# An antibody Fv against a DUF1330 domain-containing protein

## The starting interface

The starting design was an antibody Fv modeled against a helix and adjoining loop of a DUF1330 domain-containing protein. All structures and binding effects here were computed, and none was tested experimentally.

Target sequence: MKAYAVAFVRKCELNTEIVEYLQRIDATMDPFEGRFVAHGGGAENVEGEAAMDVIVIEFPSREQLRGWWNSPEYQQIKPLRTNNMDADILFVDGVPAGYRGADSLKH

Starting design: VH: QVQLVQSGGEVKKPGASVKVSCKASGYISTDDLASWVRQAPGQGLEWMGWIQYSGADTNYEQKFQGRVTMTTDTSTGTAYMELRSLTSDDTAVYYCARAPYFELKGTILIIMNVWGQGTTVTVSS VL: DIQLTQSPDSLAVSLGERATINCKSSQSLFDSDNNLNLLAWYQQKPGQPPKLLIYWASKRESGVPDRFSGSGSGTDFTLTISSLQAEDVAVYYCQQTYTEDLTFGGGTKVDIK

A model of the two together, with the target as the first chain:
């Protein structure tokens, strides 16, 4: 079952550290089959409090997502982001194939 | 952090060539540039050209077209600058610098943020 | 090609006083798509390689002291050292990064008065 790292970005300063982070992040994700599904495409606030942006990275499983997050390679570059980005980040599991909203009501 | 270490100083005769190496330690994107800048004694900085570490692109200052060749060895993170047909006017310290090279909203952005220690080349008869 | 003219060629400033260095470009360095002025400032201490201080006219590189600031837009740019320290004795260079032909200014030597 797929899993997602979701960032709600309040503020991000473009500088040489963020540039380096962006250049290096793909290589840290590749061993874990991570891929961007939303990045920099512009967030439109249609209801509630606005975020500056939303970033979504998809992994094949929660295990792969945690493997990436805890990897030495990602941890080495993580300060380049955390020094310059104000965001909330959470992990969420996807749903099974064929899932429909009403399935949340079943037992 | 990225560090750049250049080859040692050289003494050359007029008409010879010199090849200066610049080895990167730490992370280098293949899109990054190795830029070369020289400084004659008591003079300012003179940009000579750059090469992308991937080897995909080069850009030489017009003054050096035909006399300079820049190359990279991606397996070692090493950039090279060869200057041919040397004259005494080529006596200088030669610097390499690493520059992030990226596009944002259709604009190319270049930041020369890491410099090597310099290589002194002396051309004398 | 873009020409950069620095002024003054040299200046002497008392310790703790403000030093102001100007750079004038033969054409605008303003990128309207990103709202950035594509000019950098470098410090070169005697016997050392250049060191990046400022990029995009006003963005301070990591590890550069707060007393260094860059300002200006279009064709006219300024590097300011708000309180000169002994270790700031150096030659300062501006550089245009608007074109891929990365042109430097002629340099400004800063000494202690």
């Amino acid at each position: 079952m797929k899993a997602y790292a979701v960032a709600f970005v309040r503020k991000c300063e473009l500088n040489t550290e963020i540039v380096e982070y962006l250049q290096r992040i793909d290589a840290t994700m590749d061993p874990f089959e991570g891929r961007f599904v939303a990045h920099g495409g512009g967030a439109e606030n249609v209801e509630g409090e606005a975020a500056m942006d939303v970033i979504v990275i998809e992994f094949p499983s929660r295990e792969q997502l945690r493997g990436w997050w805890n990897s030495p390679e990602y941890q080495q570059i993580k300060p380049l982001r955390t020094n310059n980005m104000d965001a909330d980040i959470l992990f969420v599991d996807g749903v099974p194939a064929g899932y429909r909203g009403a399935d949340s009501l079943k037992h | 952090q990225v560090q750049l270490v250049q080859s040692g100083g050289e003494v050359k005769k007029p008409g010879a060539s010199v090849k200066v190496s610049c080895k990167a330690s730490g992370y280098i994107s293949t899109d990054d540039l190795a830029s070369w800048v020289r400084q004659a004694p008591g003079q300012g900085l003179e940009w000579m050209g750059w090469i992308q570490y991937s080897g995909a692109d080069t850009n030489y200052e017009q003054k050096f077209q035909g006399r300079v060749t820049m190359t990279t060895d991606t397996s070692t993170g090493t950039a090279y600058m060869e200057l041919r047909s040397l004259t005494s006017d080529d006596t200088a310290v030669y610097y390499c610098a690493r520059a992030p090279y990226f596009e944002l909203k259709g604009t190319i952005l270049i930041i020369m943020n890491v410099w090597g220690q310099g290589t002194t080349v002396t051309v004398s008869s | 090609d873009i020409q950069l003219t620095q002024s003054p060629d040299s200046l002497a400033v008392s310790l703790g006083e403000r030093a102001t260095i100007n750079c004038k470009s033969s054409q605008s360095l303003f990128d309207s798509d990103n709202n950035l002025n594509l000019l950098a400032w470098y410090q070169q201490k005697p016997g050392q390689p250049p060191k990046l201080l400022i990029y995009w006219a006003s963005k301070r590189e990591s590890g550069v002291p707060d007393r260094f600031s860059g300002s200006g837009s279009g064709t006219d740019f300024t590097l300011t050292i708000s309180s000169l320290q002994a270790e700031d004795v150096a030659v300062y260079y501006c550089q245009q990064t608007y074109t891929e032909d990365l042109t430097f200014g002629g340099g400004t030597k800063v000494d202690i008065k």

Numbering is sequential along each chain, and binder residues are marked VH or VL.

At one end of the site, CDR-H1 met target Q23 and R24. In the middle, CDR-H3 rested on target T16 and V19. At the other end, CDR-L2 and the framework residue VL Y55 covered target E13 through T16. Each mutant was compared with the parent sequence, meaning the best design up to that point.

## The helix face and adjoining loop

VH S29T/F102D changed a serine lying against target Q23 and a phenylalanine resting on target V19. This binder was expected to bind far less avidly than the parent sequence and was dropped. No reliable pose emerged, but a carboxylate would plausibly be a poor partner for the nonpolar valine.

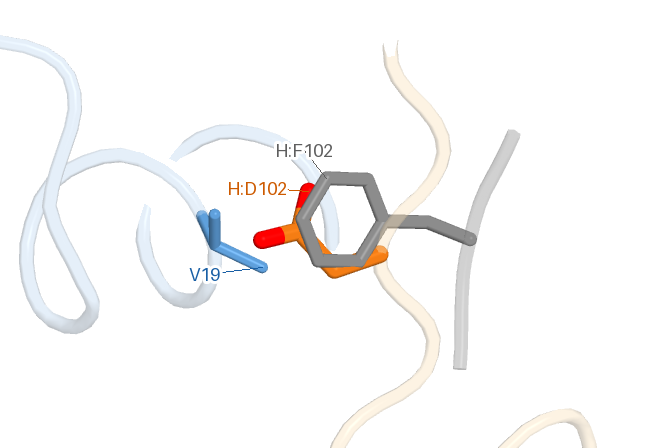
VH F102D beside target V19, overlaid on the parent pose, with the old side chain gray, the new one orange and the target blue. Only one of the repeated predictions is pictured each time, with dashes for its possible hydrogen bonds; the text goes by what most predictions agree on, which may be fewer bonds.

VH Y27K/L104K with VL Y55E replaced two tyrosines and a leucine. VH Y27 had contacted target Q23 and R24, VL Y55 had contacted target N15 and T16, and VH L104 had grazed target L14. Our model suggested that the combination severely hindered recognition. The new contacts were unresolved, although both tyrosines had supplied packing and hydrogen bonds to the target backbone, which flexible charged chains might not reproduce.

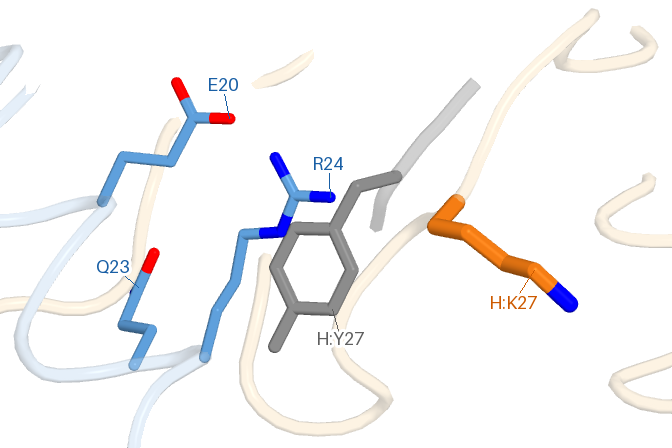
VH Y27K overlaid on the parent pose, with target E20, Q23 and R24.

VH Q52K with VL L36K/T97S altered positions that had no consistent target contact. Predicted affinity stayed about level with the parent sequence, which was retained. VL K36 just reached target L14 and VL K59 settled against target N15, apparently too little to matter.

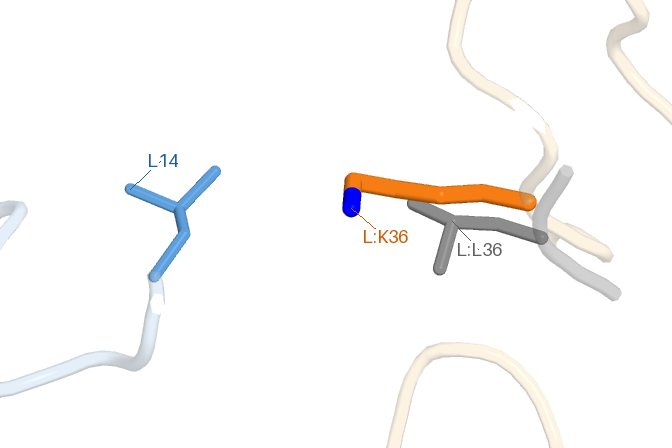
VL L36K with target L14.

VH S29F with VL T97S put a ring in place of the serine beside target Q23 and repeated a substitution outside the interface. What this did, basically, was reduce predicted binding. The pose was uncertain, but since VL T97S had been tolerated in the previous mutant, bulk at VH 29 was the likelier cause.

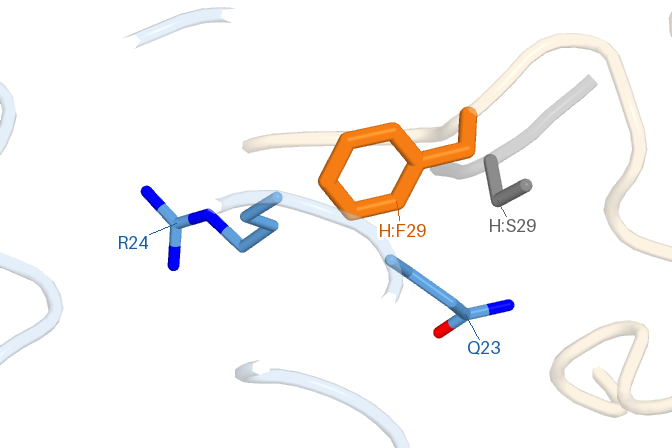
VH S29F with target Q23 and R24.

VH Y101E with VL K59I replaced a tyrosine that brushed target Q23 and a lysine that formed a salt bridge with target E13 and a hydrogen bond to the target L14 backbone. Computed affinity declined sharply, and the binder could not be placed reliably. Isoleucine can make neither of the lysine's polar interactions, and an added glutamate may have suited this acidic site poorly.

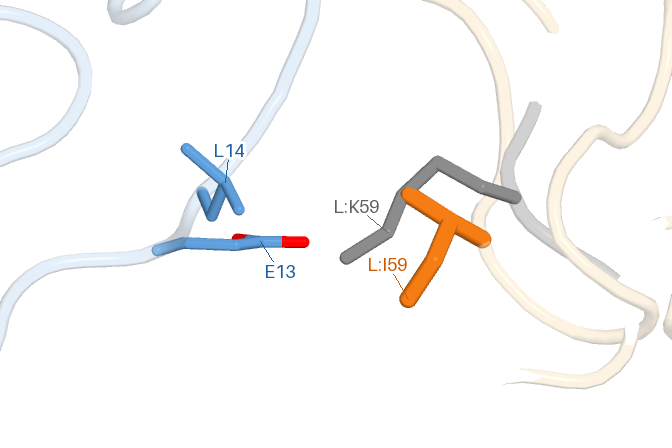
VL K59I with target E13 and L14.

## Around target Q23

VH S29E/D32H changed the serine packed against target Q23 and the aspartate hydrogen-bonded to it. This binder was expected to bind less avidly than the parent sequence. Its geometry was unclear, though two larger side chains may have crowded the glutamine.

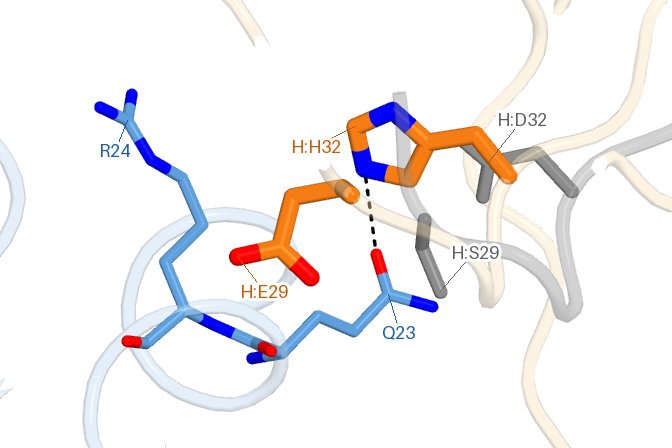
VH S29E/D32H with target Q23 and R24.

VH D32K with VL S62R reversed the charge of that same aspartate and replaced a serine that skimmed target E17. Our model suggested that the pair hindered recognition. No dependable pose showed whether the arginine reached target E17, and lysine may have been too long to preserve the bond to target Q23.

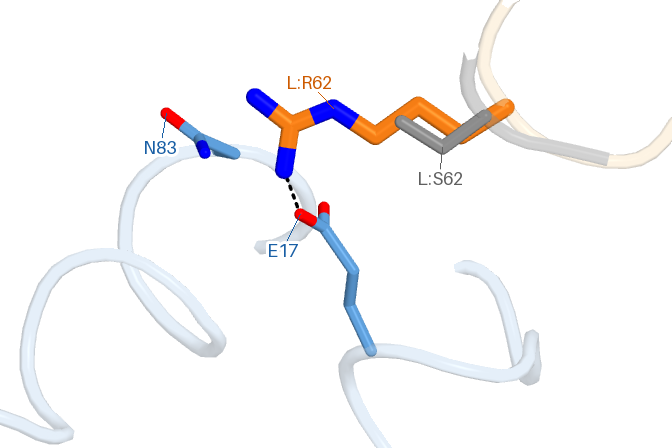
VL S62R with target E17 and N83.

VH Y27G/S29N removed the ring lying on target Q23 and R24 and enlarged the serine next to target Q23. Predicted affinity sank below that of the parent sequence. The contacts could not be assigned, but glycine offers no side chain for packing and may have loosened CDR-H1.

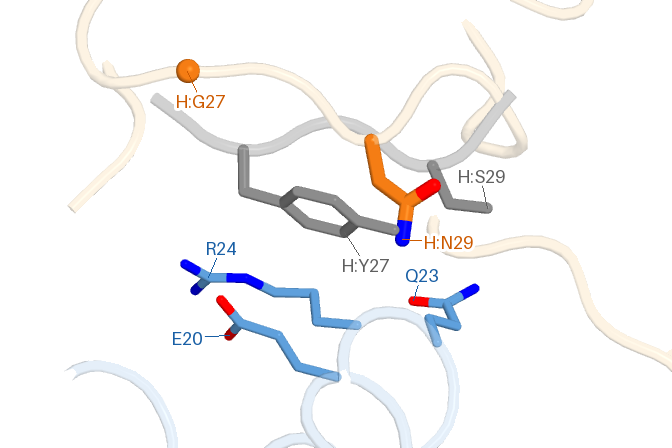
VH Y27G/S29N with target E20, Q23 and R24.

VH S29D/F102Y again altered the serine on target Q23 and the phenylalanine on target V19. Its basic effect was to reduce modeled binding greatly, leaving no trustworthy pose. Both substitutions tried at VH 102 brought polarity toward the valine, a possible shared cause, but both came with a change at VH 29.

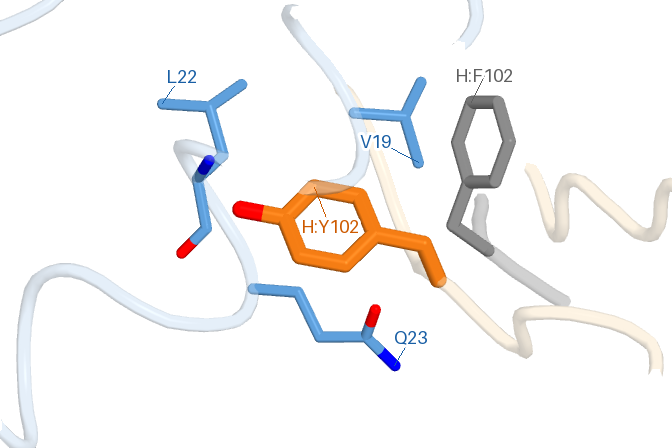
VH F102Y with target V19, L22 and Q23.

VH D32N/S54N exchanged the aspartate bonded to target Q23 for its amide and changed a CDR-H2 serine with no regular contact. Predicted affinity improved, and this mutant became the parent sequence. VH N32 kept the hydrogen bond, while VH N54 stayed off the target. Elsewhere, VL S62 packed against target E17, and VH Y27 lost its bond to the target Q23 backbone. Unlike histidine or lysine, asparagine removes the negative charge while keeping aspartate's shape, which may have helped, though neither substitution was tested alone.

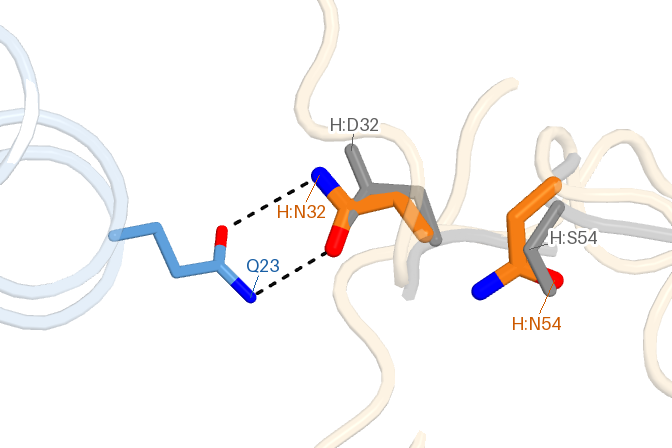
VH D32N/S54N with target Q23.

## The light-chain contacts and the periphery

VH Y27E/S29T with VL Y55F changed the VH residues resting on target R24 and Q23, along with the tyrosine bonded to the target T16 backbone. This binder was expected to bind far less avidly than the new parent sequence. With no reliable pose, the missing VL hydroxyl, the lost VH ring and the branched threonine all remained possible causes.

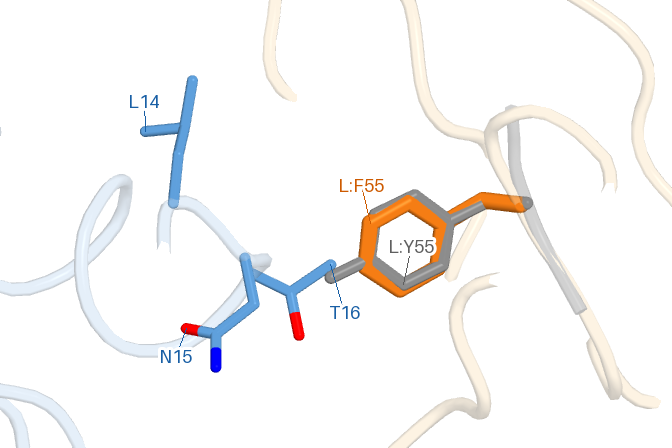
VL Y55F with target L14, N15 and T16.

VH T30L/L109F enlarged two residues that made no lasting target contact. Our model suggested that recognition was essentially unaffected, and the pair was not kept. VL K59 recovered its hydrogen bond to the target L14 backbone, but neither new side chain engaged the target, probably explaining the level result.

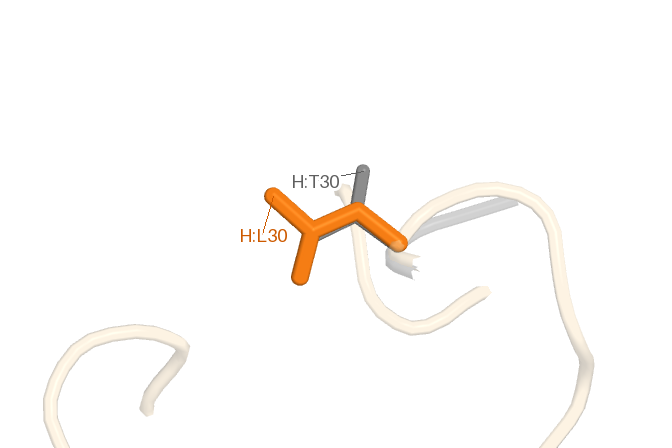
VH T30L, with no target residue near enough to draw.

VH Y101W/I111V with VL K59S altered, respectively, a glancing contact with target Q23, packing against target T16 and the salt bridge to target E13. Predicted affinity sank far below that of the parent sequence. The pose was unresolved, but both mutants lacking VL K59 fared badly, consistent with a role for its charge. Both also changed VH Y101, so the lysine's contribution was not isolated.

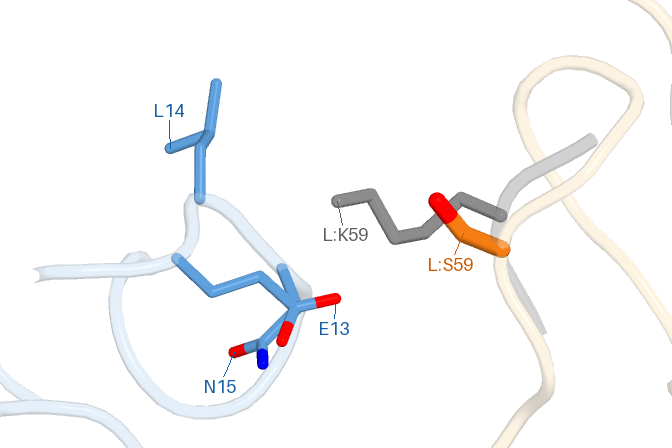
VL K59S with target E13, L14 and N15.

VH N113I with VL Y55L/W56L replaced an asparagine at the edge of target T16 and the aromatic pair covering target L14 through T16. In essence, this cut computed binding steeply. No convincing placement was found, and the leucines were perhaps too small to replace the broad rings.

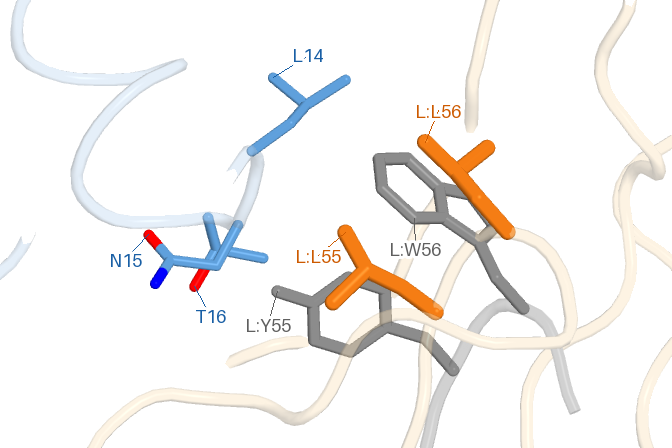
VL Y55L/W56L with target L14, N15 and T16.

## CDR-H3 and the surrounding loops

VH P100L/Y101R/L104R changed residues that only grazed target V19, Q23 and L14, respectively. Predicted affinity improved greatly, and this mutant became the parent sequence. VH L100 packed against target T16 and V19, VH R101 made a backbone hydrogen bond with target Q23, and VH R104 lay against target L14. The unchanged VH R98 gained a salt bridge with target E20, while VL S62 lost its packing on target E17.

Replacing proline may have let the loop settle closer, and positive charge plausibly suited the acidic site, but no single substitution could be credited. The result also hinted that the earlier mutant containing VH L104K had suffered mainly from losing its tyrosines.

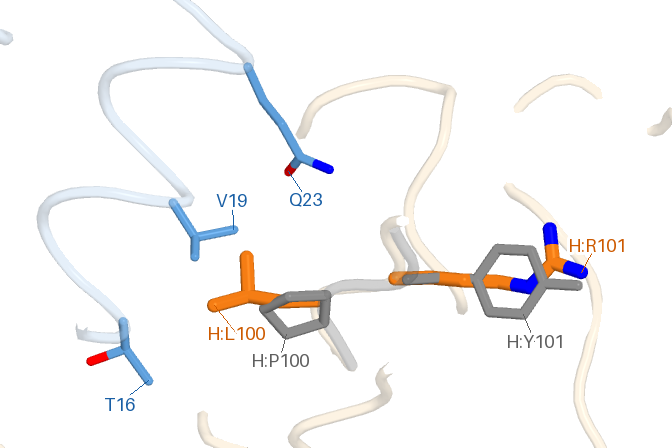
VH P100L/Y101R with target T16, V19 and Q23.

VH T30K/A56D with VL F30L changed positions without stable target contacts. This binder was expected to bind about as avidly as the parent sequence and was not carried forward. The new side chains likewise stayed off the target, presumably too distant to contribute.

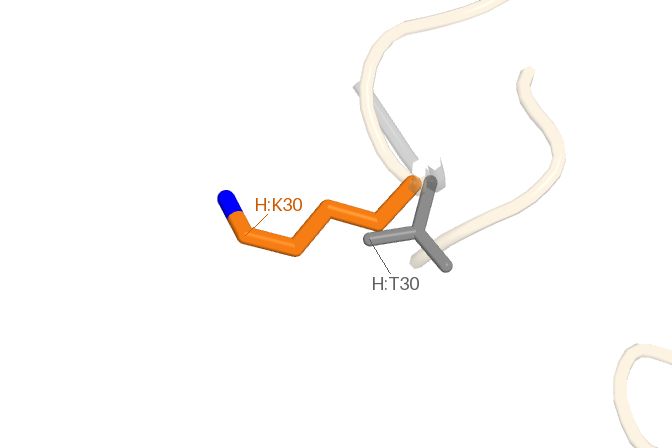
VH T30K, with no target residue close enough to show.

## The whole interface

The best design overall carried VH D32N/S54N/P100L/Y101R/L104R and an unchanged VL. It was predicted to bind far better than the starting design, with moderate confidence in the modeled interface.

Final design: VH: QVQLVQSGGEVKKPGASVKVSCKASGYISTDNLASWVRQAPGQGLEWMGWIQYNGADTNYEQKFQGRVTMTTDTSTGTAYMELRSLTSDDTAVYYCARALRFERKGTILIIMNVWGQGTTVTVSS VL: DIQLTQSPDSLAVSLGERATINCKSSQSLFDSDNNLNLLAWYQQKPGQPPKLLIYWASKRESGVPDRFSGSGSGTDFTLTISSLQAEDVAVYYCQQTYTEDLTFGGGTKVDIK

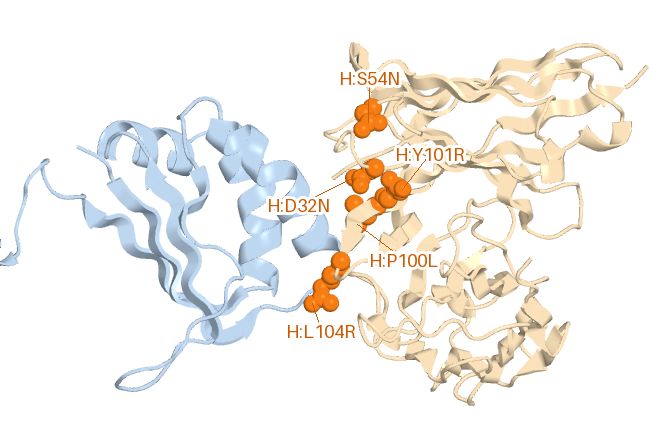
The final complex, with the target pale blue, the binder pale orange and side chains that differ from the start as orange spheres.

The predictions favored nonpolar packing at the center, with VH L100, F102 and I111 covering target T16 and V19. Around it they favored positive partners for the target's glutamates, VL K59 for E13 and VH R98 for E20. Target L14 through T16 was best served by the rings of VL Y55 and W56, the long chain of VH R104 and a hydrogen bond from VL E61. At the other end, the preferred design offered target Q23 the compact polar VH S29 and N32 plus a backbone hydrogen bond involving VH R101, with VH Y27 against target R24.

Because substitutions always came in groups, the cautions for individual positions are inferences. The predictions argued against removing the aromatics at VH 27, VL 55 and VL 56, adding polarity at VH 102, enlarging VH 29 or 32, and giving up the lysine at VL 59. Changes confined to positions off the target offered no clear predicted gain.